User: The target is the beta subunit of prefoldin from Dothideomycetes, and the sequence may be just one domain of it.
Target: MADLQAKLQTLSDEFSKLQSDLQTQISIRQTLSSQEQENLSVQAEFSTLKEHNTVYKLIGPVLLKQDQEEAKMSVESRLGYIQGEIKRVEGLIKDLQDGMEKKRGEIVSTQIALQGGAK
Starting nanobody, numbered straight along the chain: QVQLVESGGGLVQAGGSLRLSCVVSGSISAYYNMGWYRQAPGKQRELVAAINYKDKTKYVDSVKGRFTISKDNAKKTVYLQMNSLKPEDTADYFCNLDDAGKDDEDVWGQGTQVTVSS

The two are predicted to dock like this:
């Protein structure tokens, strides 16, 4: 039979790990959000281009001419990737938050049991 | 490594048809664009047709209504059905892959020659 104090320590350690994992995913979500906004701005700018406008792609220090339709499709695919990653990370965040809530309940129950079992 | 292998080129009389295939080997993400480009002697490489991961397509005006791009995700293959071919369609045809899930440059095939005789 596990000691209630040892159980409480294990639950607390697990909660701290979930909290750390959650902060990591929140940071990733913020980065993805910034990337999404950058690409939405590029997409909006592309929607105003005329046929004679020239689009360039930066590859290292060099600008290369790029077909307008190819550039538009590239931005669309990059947005699709980013938005899919946002959905995945939001799912992870929800799972971590749910796990932390469950773990919080277990910690409180164990603390109450320690108080009641002191007799 | 990702590689593209084109096939289906050849010599055909004007008005004829050809079907180009481009097989992708290697790992690609779910978020990709593929396309067919062509280059005639002395000219710049130009887009012919493109298809993205959502099956949205784009065609250059000169082939619209005559060419159809399609893909088979299970076979990792992109096709270009070319109907009502004209001598001005004569070119080297190249397959291109732009994988949004990777930090790589676009991947190009070695090309397949299409020659349309009058």
């Amino acid at each position: 039979m596990a000691d209630l104090q040892a159980k409480l320590q294990t639950l607390s350690d697990e909660f701290s790990k979930l909290q750390s994992d959650l902060q990591t995913q929140i940071s990733i979500r913020q980065t993805l959000s910034s990337q999404e906004q950058e690409n939405l701005s590029v997409q909006a700018e592309f929607s105003t281009l005329k046929e004679h406008n020239t689009v360039y792609k930066l590859i290292g220090p060099v600008l290369l001419k790029q077909d307008q339709e190819e550039a538009k499709m590239s931005v669309e695919s990059r947005l699709g990737y980013i938005q899919g990653e946002i959905k995945r990370v939001e799912g992870l965040i929800k799972d971590l938050q749910d796990g932390m809530e469950k773990k919080r309940g277990e910690i409180v129950s164990t603390q109450i049991a320690l108080q009641g079992g002191a007799k | 490594q990702v590689q593209l292998v084109e096939s289906g080129g050849g010599l055909v009389q004007a008005g004829g048809s050809l079907r180009l295939s481009c097989v992708v080997s290697g790992s690609i993400s779910a978020y990709y664009n593929m396309g067919w480009y062509r280059q005639a002697p002395g000219k710049q490489r130009e887009l012919v047709a493109a298809i993205n991961y959502k099956d949205k397509t784009k065609y250059v005006d000169s082939v619209k209504g005559r060419f159809t791009i399609s893909k088979d995700n299970a076979k990792k293959t992109v096709y270009l059905q070319m109907n009502s071919l004209k001598p001005e369609d004569t070119a080297d045809y190249f397959c291109n892959l732009d994988d949004a899930g990777k930090d790589d440059e676009d991947v190009w095939g070695q090309g397949t020659q299409v020659t349309v005789s009058s």
Every structure and every binding result discussed here comes from a structure prediction model; none has been measured in an assay.
Start with Gly101→Ile, in CDR3. Compare this variant with the incumbent, which for now is the starting design: which is predicted to bind the target more tightly?

Reply: Gly101 has no side chain and only grazes the target's Tyr81. The incumbent is predicted to bind more tightly, so it stays. The model gives no reliable placement for Ile101, so its new contacts can't be read. A likely reason is bulk: a branched side chain now needs room where glycine needed almost none.

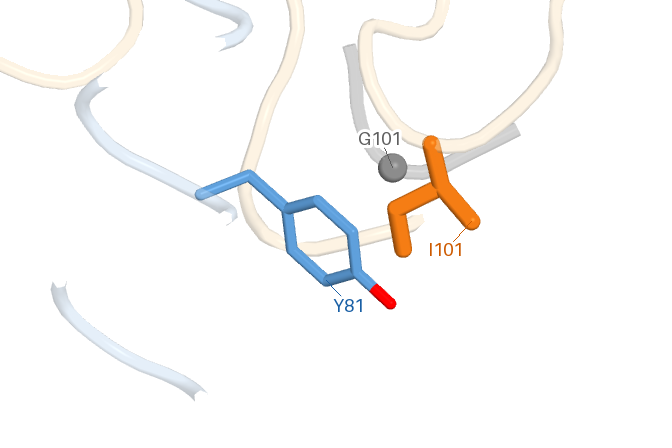
Close-up of Gly101→Ile, with the old side chain in gray, the new one in orange and the target's Tyr81 in blue. Here and below, any dashes link polar atoms that lie close in one sampled model; the text goes by what most predictions agree on, which may be fewer bonds.

User: Next is Ile51→Leu, in CDR2. Does this mutation improve predicted binding to the target?

Reply: Ile51 sits at the margin of the interface, with only a light touch on the target's Met73. The answer is no: predicted binding is roughly neutral, and the incumbent stays. Leu51 makes the same light touch on Met73. The two side chains are equally greasy and similar in size, so the swap probably changes little that the target can feel.

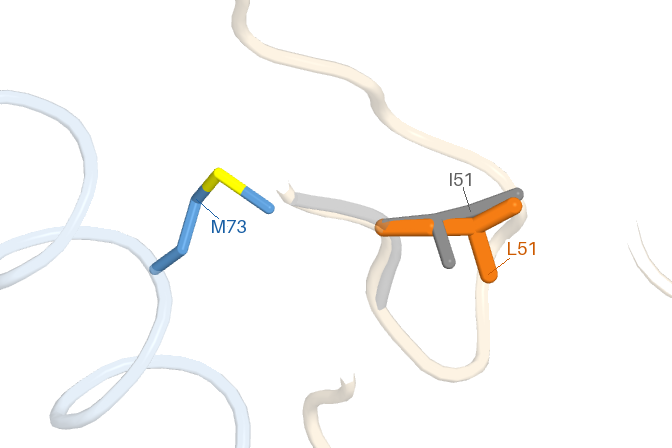
Close-up of Ile51→Leu near the target's Met73, with the old binder laid onto the new pose.

User: Now a pair: Tyr53→Leu in CDR2 with Asn96→Arg in CDR3. Is this a worse binder, by prediction, than the incumbent?

Reply: Tyr53 lies against the target's Ser77, while Asn96 makes only slight contact with the target's Glu70. Yes, the double variant is predicted to bind worse, and the incumbent stays. Neither new side chain is placed clearly enough to describe its contacts. Leucine lacks tyrosine's ring and hydroxyl, which may cost something at Ser77. Arginine could in principle have suited the acidic Glu70, but no such gain shows. Because the mutations came together, the loss can't be assigned to either one.

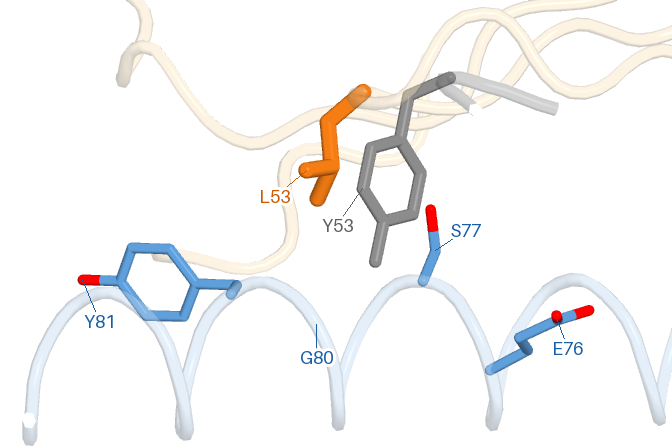
Close-up of Tyr53→Leu, with the target's Glu76, Ser77, Gly80 and Tyr81.

User: Another pair: Tyr31→Phe in CDR1 with Gly101→Phe in CDR3. What happens to predicted binding?

Reply: Tyr31 rests on the target's Gly80 and Tyr81, and Gly101 again just grazes Tyr81. Predicted binding likely goes down, so the incumbent stays. Both phenylalanines are poorly resolved in the model. Tyr31→Phe removes only a hydroxyl, whereas Gly101→Phe adds a whole ring. Since isoleucine at 101 was also predicted to be worse, bulk there is a reasonable suspect, but this trial doesn't separate the two mutations.

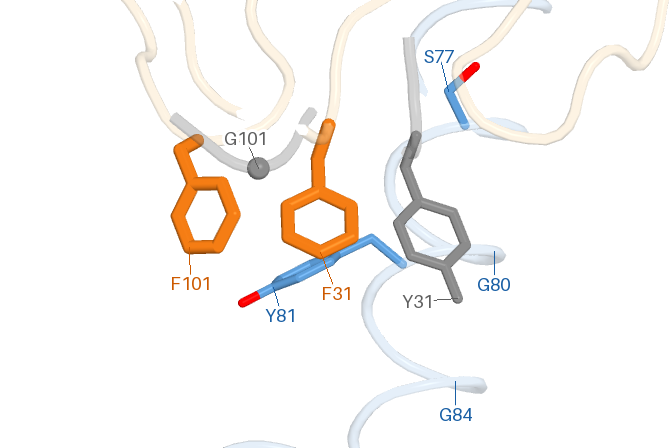
Close-up of Tyr31→Phe/Gly101→Phe, with the target's Ser77, Gly80, Tyr81 and Gly84.

User: Back to position 51 in CDR2, with Ile51→Phe. Does the mutation make the predicted association less stable?

Reply: Ile51 still has just its marginal touch on the target's Met73. No, predicted stability is about the same, and the incumbent stays. Phe51 touches Met73 as lightly as isoleucine did. Elsewhere, the backbone of the binder's Ala100 gains a hydrogen bond to the target's Arg78, without a visible benefit in the prediction. The added ring probably finds little target surface to cover from this position.

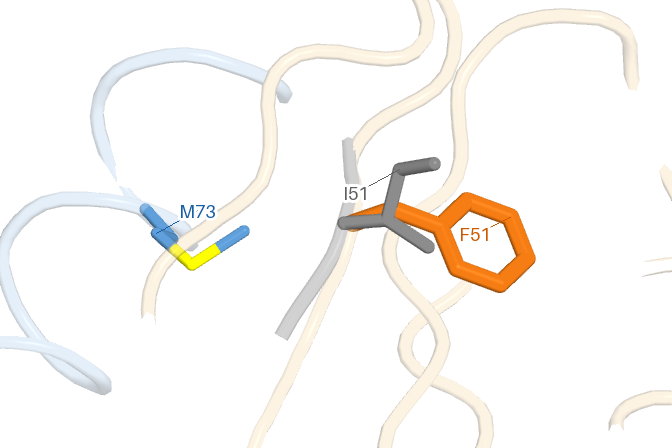
Close-up of Ile51→Phe near the target's Met73.

User: Then the polar option at the same place, Ile51→Ser. Does it compromise predicted recognition of the target?

Reply: The old residue is the same Ile51, at the edge of the target's Met73. No, predicted recognition is essentially unaffected, and the incumbent stays. Ser51 also makes only a faint contact with Met73. A small polar side chain, a greasy one and an aromatic one all give much the same result, which suggests that position 51 contributes little to binding.

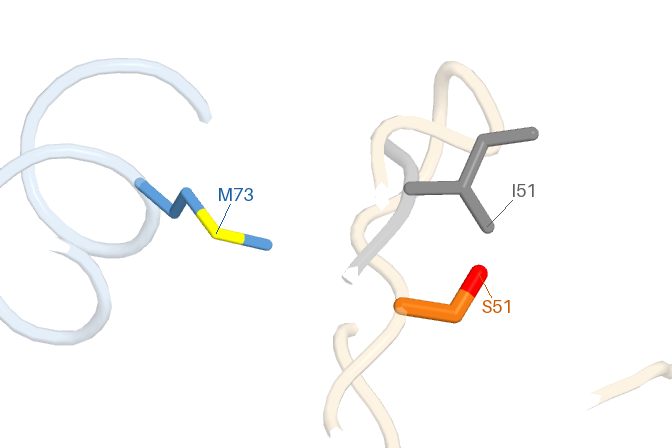
Close-up of Ile51→Ser near the target's Met73.

User: Turn to CDR1 and Asn33→Tyr. Which is predicted to bind more tightly, this variant or the incumbent?

Reply: Asn33 is busy: its side chain hydrogen-bonds to the backbone of the target's Met73 and to Ser77, and it also packs against Met73. The incumbent is predicted to bind more tightly and keeps its place. Tyr33 has no dependable position in the model. Tyrosine can still hydrogen-bond, but it is much larger than asparagine, so it may not fit where the compact amide did.

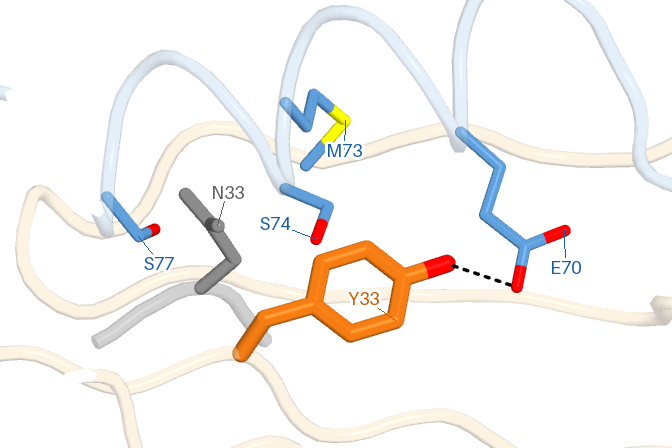
Close-up of Asn33→Tyr, with the target's Glu70, Met73, Ser74 and Ser77.

User: Now Lys58→Arg, in CDR2. Does this mutation improve predicted binding?

Reply: Lys58 forms a salt bridge with the target's Glu69 and packs on its Met73. Yes, predicted binding improves, and the Lys58→Arg design becomes the incumbent. Arg58 pairs with the target's Asp67 instead and lies against Glu69. In CDR3, the binder's Asp98 gains a salt bridge with the target's Lys57, and the backbone of Ala100 gains a hydrogen bond to Arg78. Arginine keeps the positive charge on a larger, flatter end group, which may suit this acidic patch of the target better.

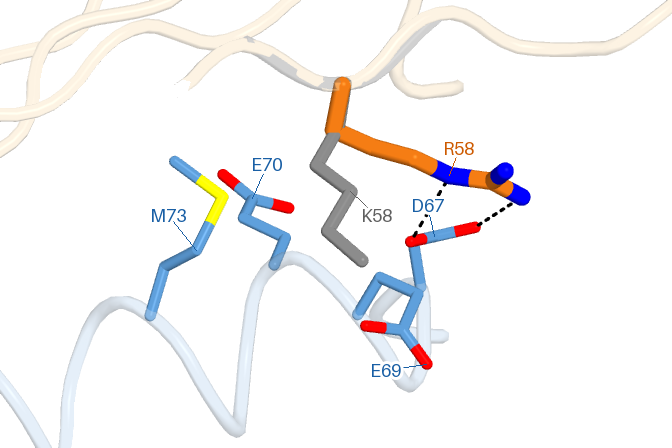
Close-up of Lys58→Arg, with the target's Asp67, Glu69, Glu70 and Met73 and the old binder laid onto the new pose.

User: On that new incumbent, a pair: Asn52→Thr in CDR2 with Ala100→Phe in CDR3. Is the result predicted to be a worse binder?

Reply: Asn52 packs on the target's Met73. Ala100 packs on Ser77, and its backbone hydrogen-bonds to Arg78. No, the double variant is predicted to bind better, and it becomes the incumbent. Thr52 still packs on Met73, while Phe100 spreads over Ser74, Ser77, Arg78 and Tyr81. The binder's Arg58 also picks up packing on Met73, although Asp98 loses its salt bridge with Lys57 and its hydrogen bond to Ser74. The larger aromatic surface at 100 is the most visible change, but the trial can't divide the credit between the two mutations.

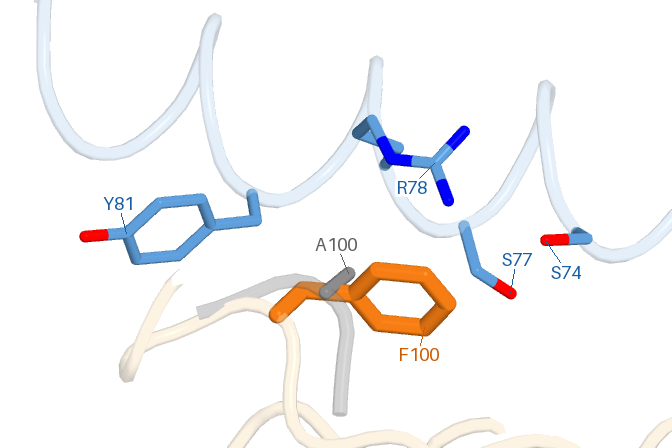
Close-up of Ala100→Phe, with the target's Ser74, Ser77, Arg78 and Tyr81.

User: Next, Asn33→Phe in CDR1 with Thr52→Val in CDR2. What happens to predicted binding?

Reply: In this incumbent, Asn33 hydrogen-bonds to the target's Ser77, and Thr52 packs on Met73. Predicted binding likely goes down, and by a lot; the incumbent stays. Neither Phe33 nor Val52 is modelled clearly enough to list contacts. Phenylalanine is bulkier than asparagine and can't replace its side-chain hydrogen bond, a plausible source of trouble. Valine is close to threonine in size but lacks the hydroxyl, and its share of the loss is unknown.

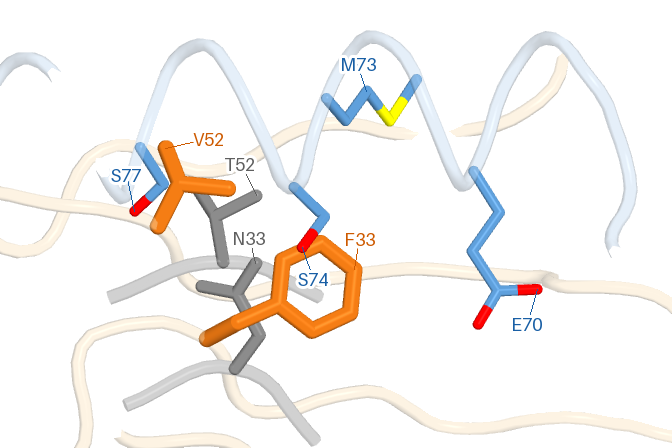
Close-up of Asn33→Phe/Thr52→Val, with the target's Glu70, Met73, Ser74 and Ser77.

User: Then Asn33→Val alone, which is greasy but small. Does it make the predicted association less stable?

Reply: Asn33 has its hydrogen bond to the target's Ser77 to lose. Yes, the association is predicted to be far less stable, and the incumbent stays. Val33 makes only slight contact with Glu70, Met73, Ser74 and Ser77, and the binder's framework residue Tyr37 loses its hydrogen bond to Glu70. Valine isn't bulky, so size alone is an unlikely explanation; the missing polar group probably matters.

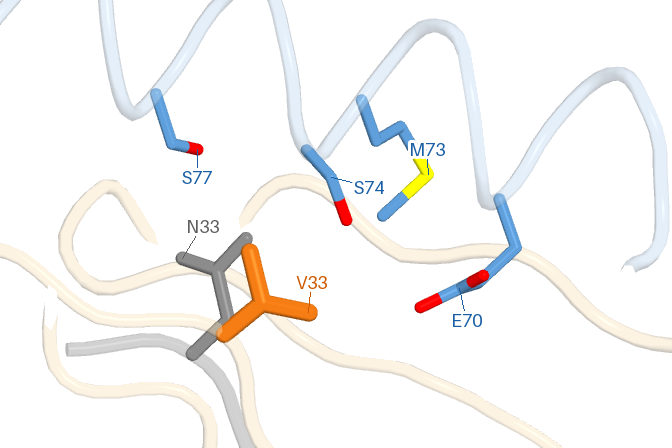
Close-up of Asn33→Val, with the target's Glu70, Met73, Ser74 and Ser77.

User: Still in CDR1, Tyr31→Leu. Does it compromise predicted recognition?

Reply: Tyr31 packs on the target's Tyr81 in the incumbent. Yes, predicted recognition is badly compromised, and the incumbent stays. The model doesn't place Leu31 with any certainty. Leucine is greasy but has no aromatic ring, so it probably makes a poorer partner for the target's tyrosine.

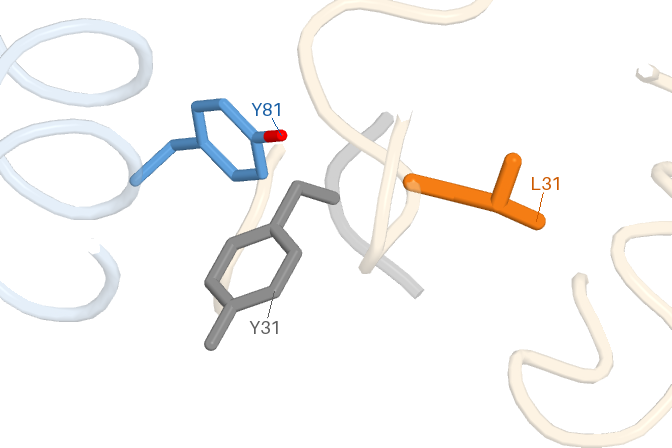
Close-up of Tyr31→Leu near the target's Tyr81.

User: What about Asn33→Gln, which keeps the amide and lengthens the side chain? Which is predicted to bind more tightly, the variant or the incumbent?

Reply: Asn33 again offers its hydrogen bond to the target's Ser77. The incumbent is predicted to bind more tightly, and it stays. Gln33 packs on Ser74 instead, and the bond to Ser77 is no longer seen. The chemical group is the same, so the extra length is the likely problem: having an amide isn't enough if it ends up in the wrong place.

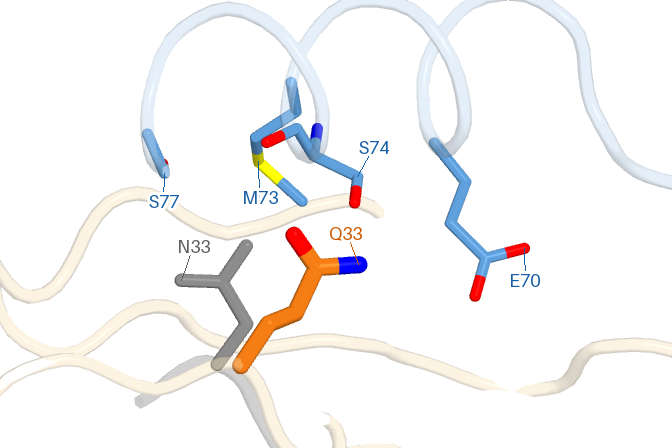
Close-up of Asn33→Gln, with the target's Glu70, Met73, Ser74 and Ser77.

User: In CDR3, Asp98→Ile. Does replacing that charge improve predicted binding?

Reply: Asp98 forms a salt bridge with the target's Arg78 in the incumbent. Yes, predicted binding improves, and this variant becomes the incumbent. Ile98 itself only brushes Lys57. The binder's Asp104 now forms the salt bridge with Arg78, while Phe100 loses its packing on Tyr81. The charge pairing is therefore handed over rather than lost, which may explain why removing Asp98 is tolerated. The contacts don't clearly show why the result is better.

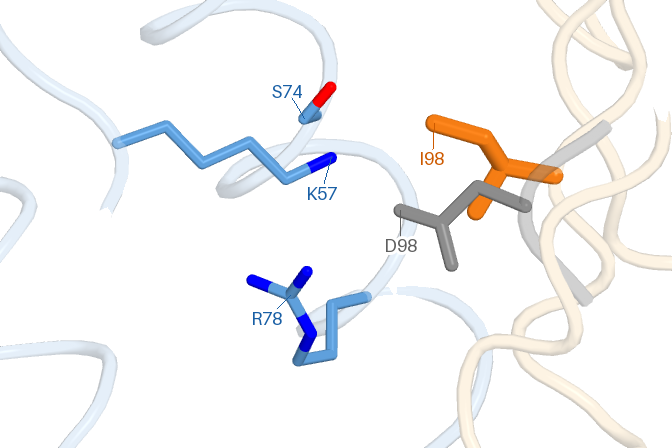
Close-up of Asp98→Ile, with the target's Lys57, Ser74 and Arg78.

User: Now Arg58→Phe, in CDR2. Is this predicted to be a worse binder than the incumbent?

Reply: Arg58 holds a salt bridge with the target's Asp67 and packs on Glu69 and Met73. Yes, it is predicted to bind far worse, and the incumbent stays. Phe58 has no trustworthy placement in the model. Phenylalanine could cover Met73, but it carries no charge to answer Asp67 and Glu69, which is the likely cost.

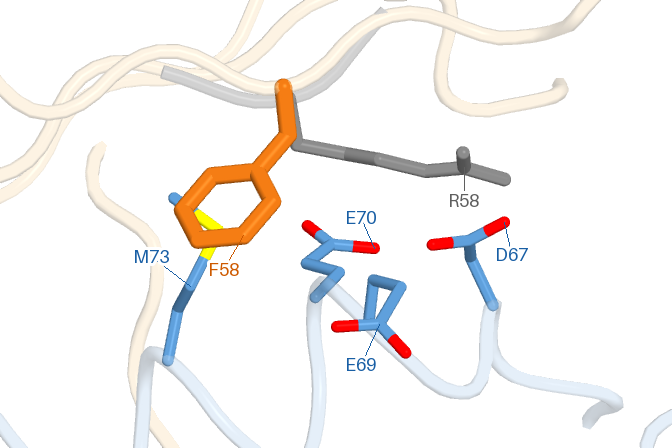
Close-up of Arg58→Phe, with the target's Asp67, Glu69, Glu70 and Met73 and the variant laid onto the earlier design's pose.

User: Phe100→Glu, in CDR3, would put a negative charge near the target's Arg78. What happens to predicted binding?

Reply: Phe100 packs on the target's Ser74, Ser77 and Arg78. Predicted binding likely goes down sharply, and the incumbent stays. Glu100 gains a hydrogen bond to Ser74 and still packs on Ser77 and Arg78, so the contacts alone look respectable and don't account for the size of the drop. The loss of a broad, greasy ring is a possible reason.

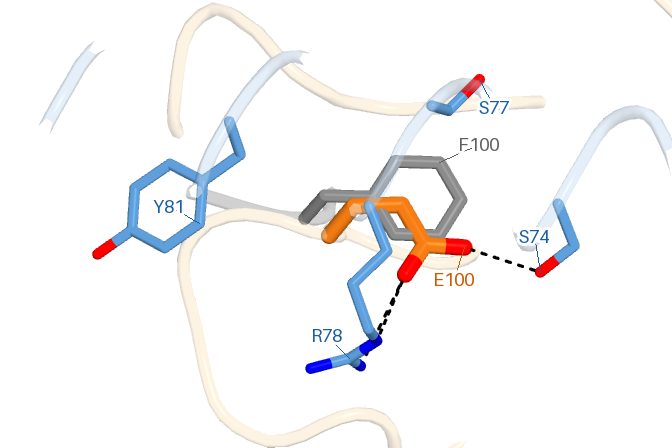
Close-up of Phe100→Glu, with the target's Ser74, Ser77, Arg78 and Tyr81.

User: And Phe100→Leu, which stays greasy. Does it make the predicted association less stable?

Reply: Phe100 has the same packing on the target's Ser74, Ser77 and Arg78. Yes, the association is predicted to be less stable, and the incumbent stays. Leu100 packs on Tyr81 instead of those three residues. Its neighbors shift too: Thr52 now packs on Ser77, and Tyr53 moves from Ser77 to Tyr81, where its side chain also hydrogen-bonds to the backbone. Tyr31 loses its packing on Gly80. Leucine is smaller and not aromatic, so it probably can't cover the same surface.

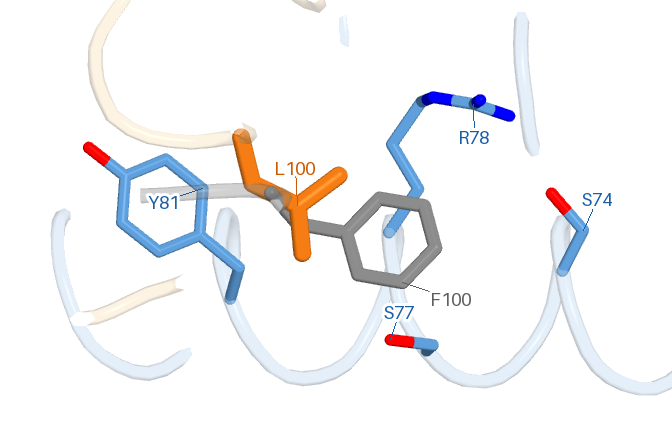
Close-up of Phe100→Leu, with the target's Ser74, Ser77, Arg78 and Tyr81.

User: That was the last trial. Which design stands at the end, and what does this target want from a binder?

Reply: The overall best is the Asp98→Ile design, which also carries Lys58→Arg, Asn52→Thr and Ala100→Phe. It is predicted to bind far better than the starting design, though its modelled interface earns only moderate confidence.
Final design: QVQLVESGGGLVQAGGSLRLSCVVSGSISAYYNMGWYRQAPGKQRELVAAITYKDKTRYVDSVKGRFTISKDNAKKTVYLQMNSLKPEDTADYFCNLIDFGKDDEDVWGQGTQVTVSS

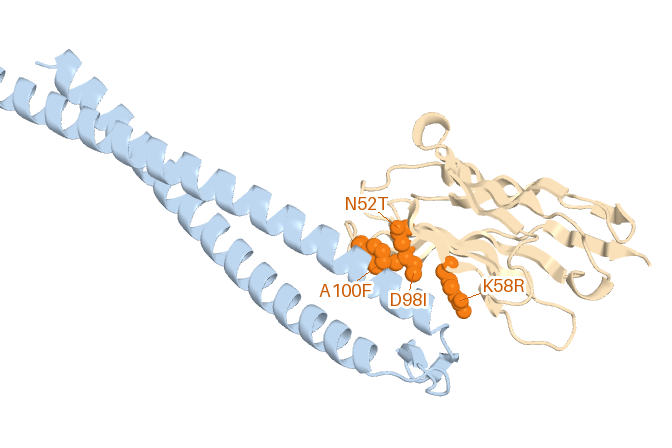
The whole final complex, with the target in pale blue, the binder in pale orange and the side chains that differ from the start as orange spheres.

In CDR1, the predictions favor asparagine at 33, where it hydrogen-bonds to the target's Ser77. Valine and glutamine each lose alone, as does tyrosine, so the position seems to need a side chain that is both polar and compact. Keep tyrosine at 31, against Gly80 and Tyr81: leucine is far worse there, while phenylalanine was tried only alongside another mutation.

In CDR2, position 58 wants a positive charge for the target's Asp67 and Glu69. Arginine is predicted to beat lysine, and phenylalanine fails badly. Position 51 hardly matters. Threonine at 52 and tyrosine at 53 both make contacts in the final model, but their changes were only tested in pairs, so their individual value is uncertain.

In CDR3, position 100 favors a large aromatic side chain over Ser74, Ser77 and Arg78. Phenylalanine arrived together with Thr52, but replacing it with leucine or glutamate was worse each time. At 98, isoleucine is preferred to aspartate, for reasons the contacts leave open. Avoid isoleucine at 101, and be wary of other bulky residues there.

Several contacts were never tested by mutation: Lys56 with the target's Glu76, Asp104 with Arg78, Asp106 with Lys57, and the framework residues Tyr37 and Leu47 near Glu70 and Asp67. Their charges and shapes suit their partners, so keeping them is the cautious choice.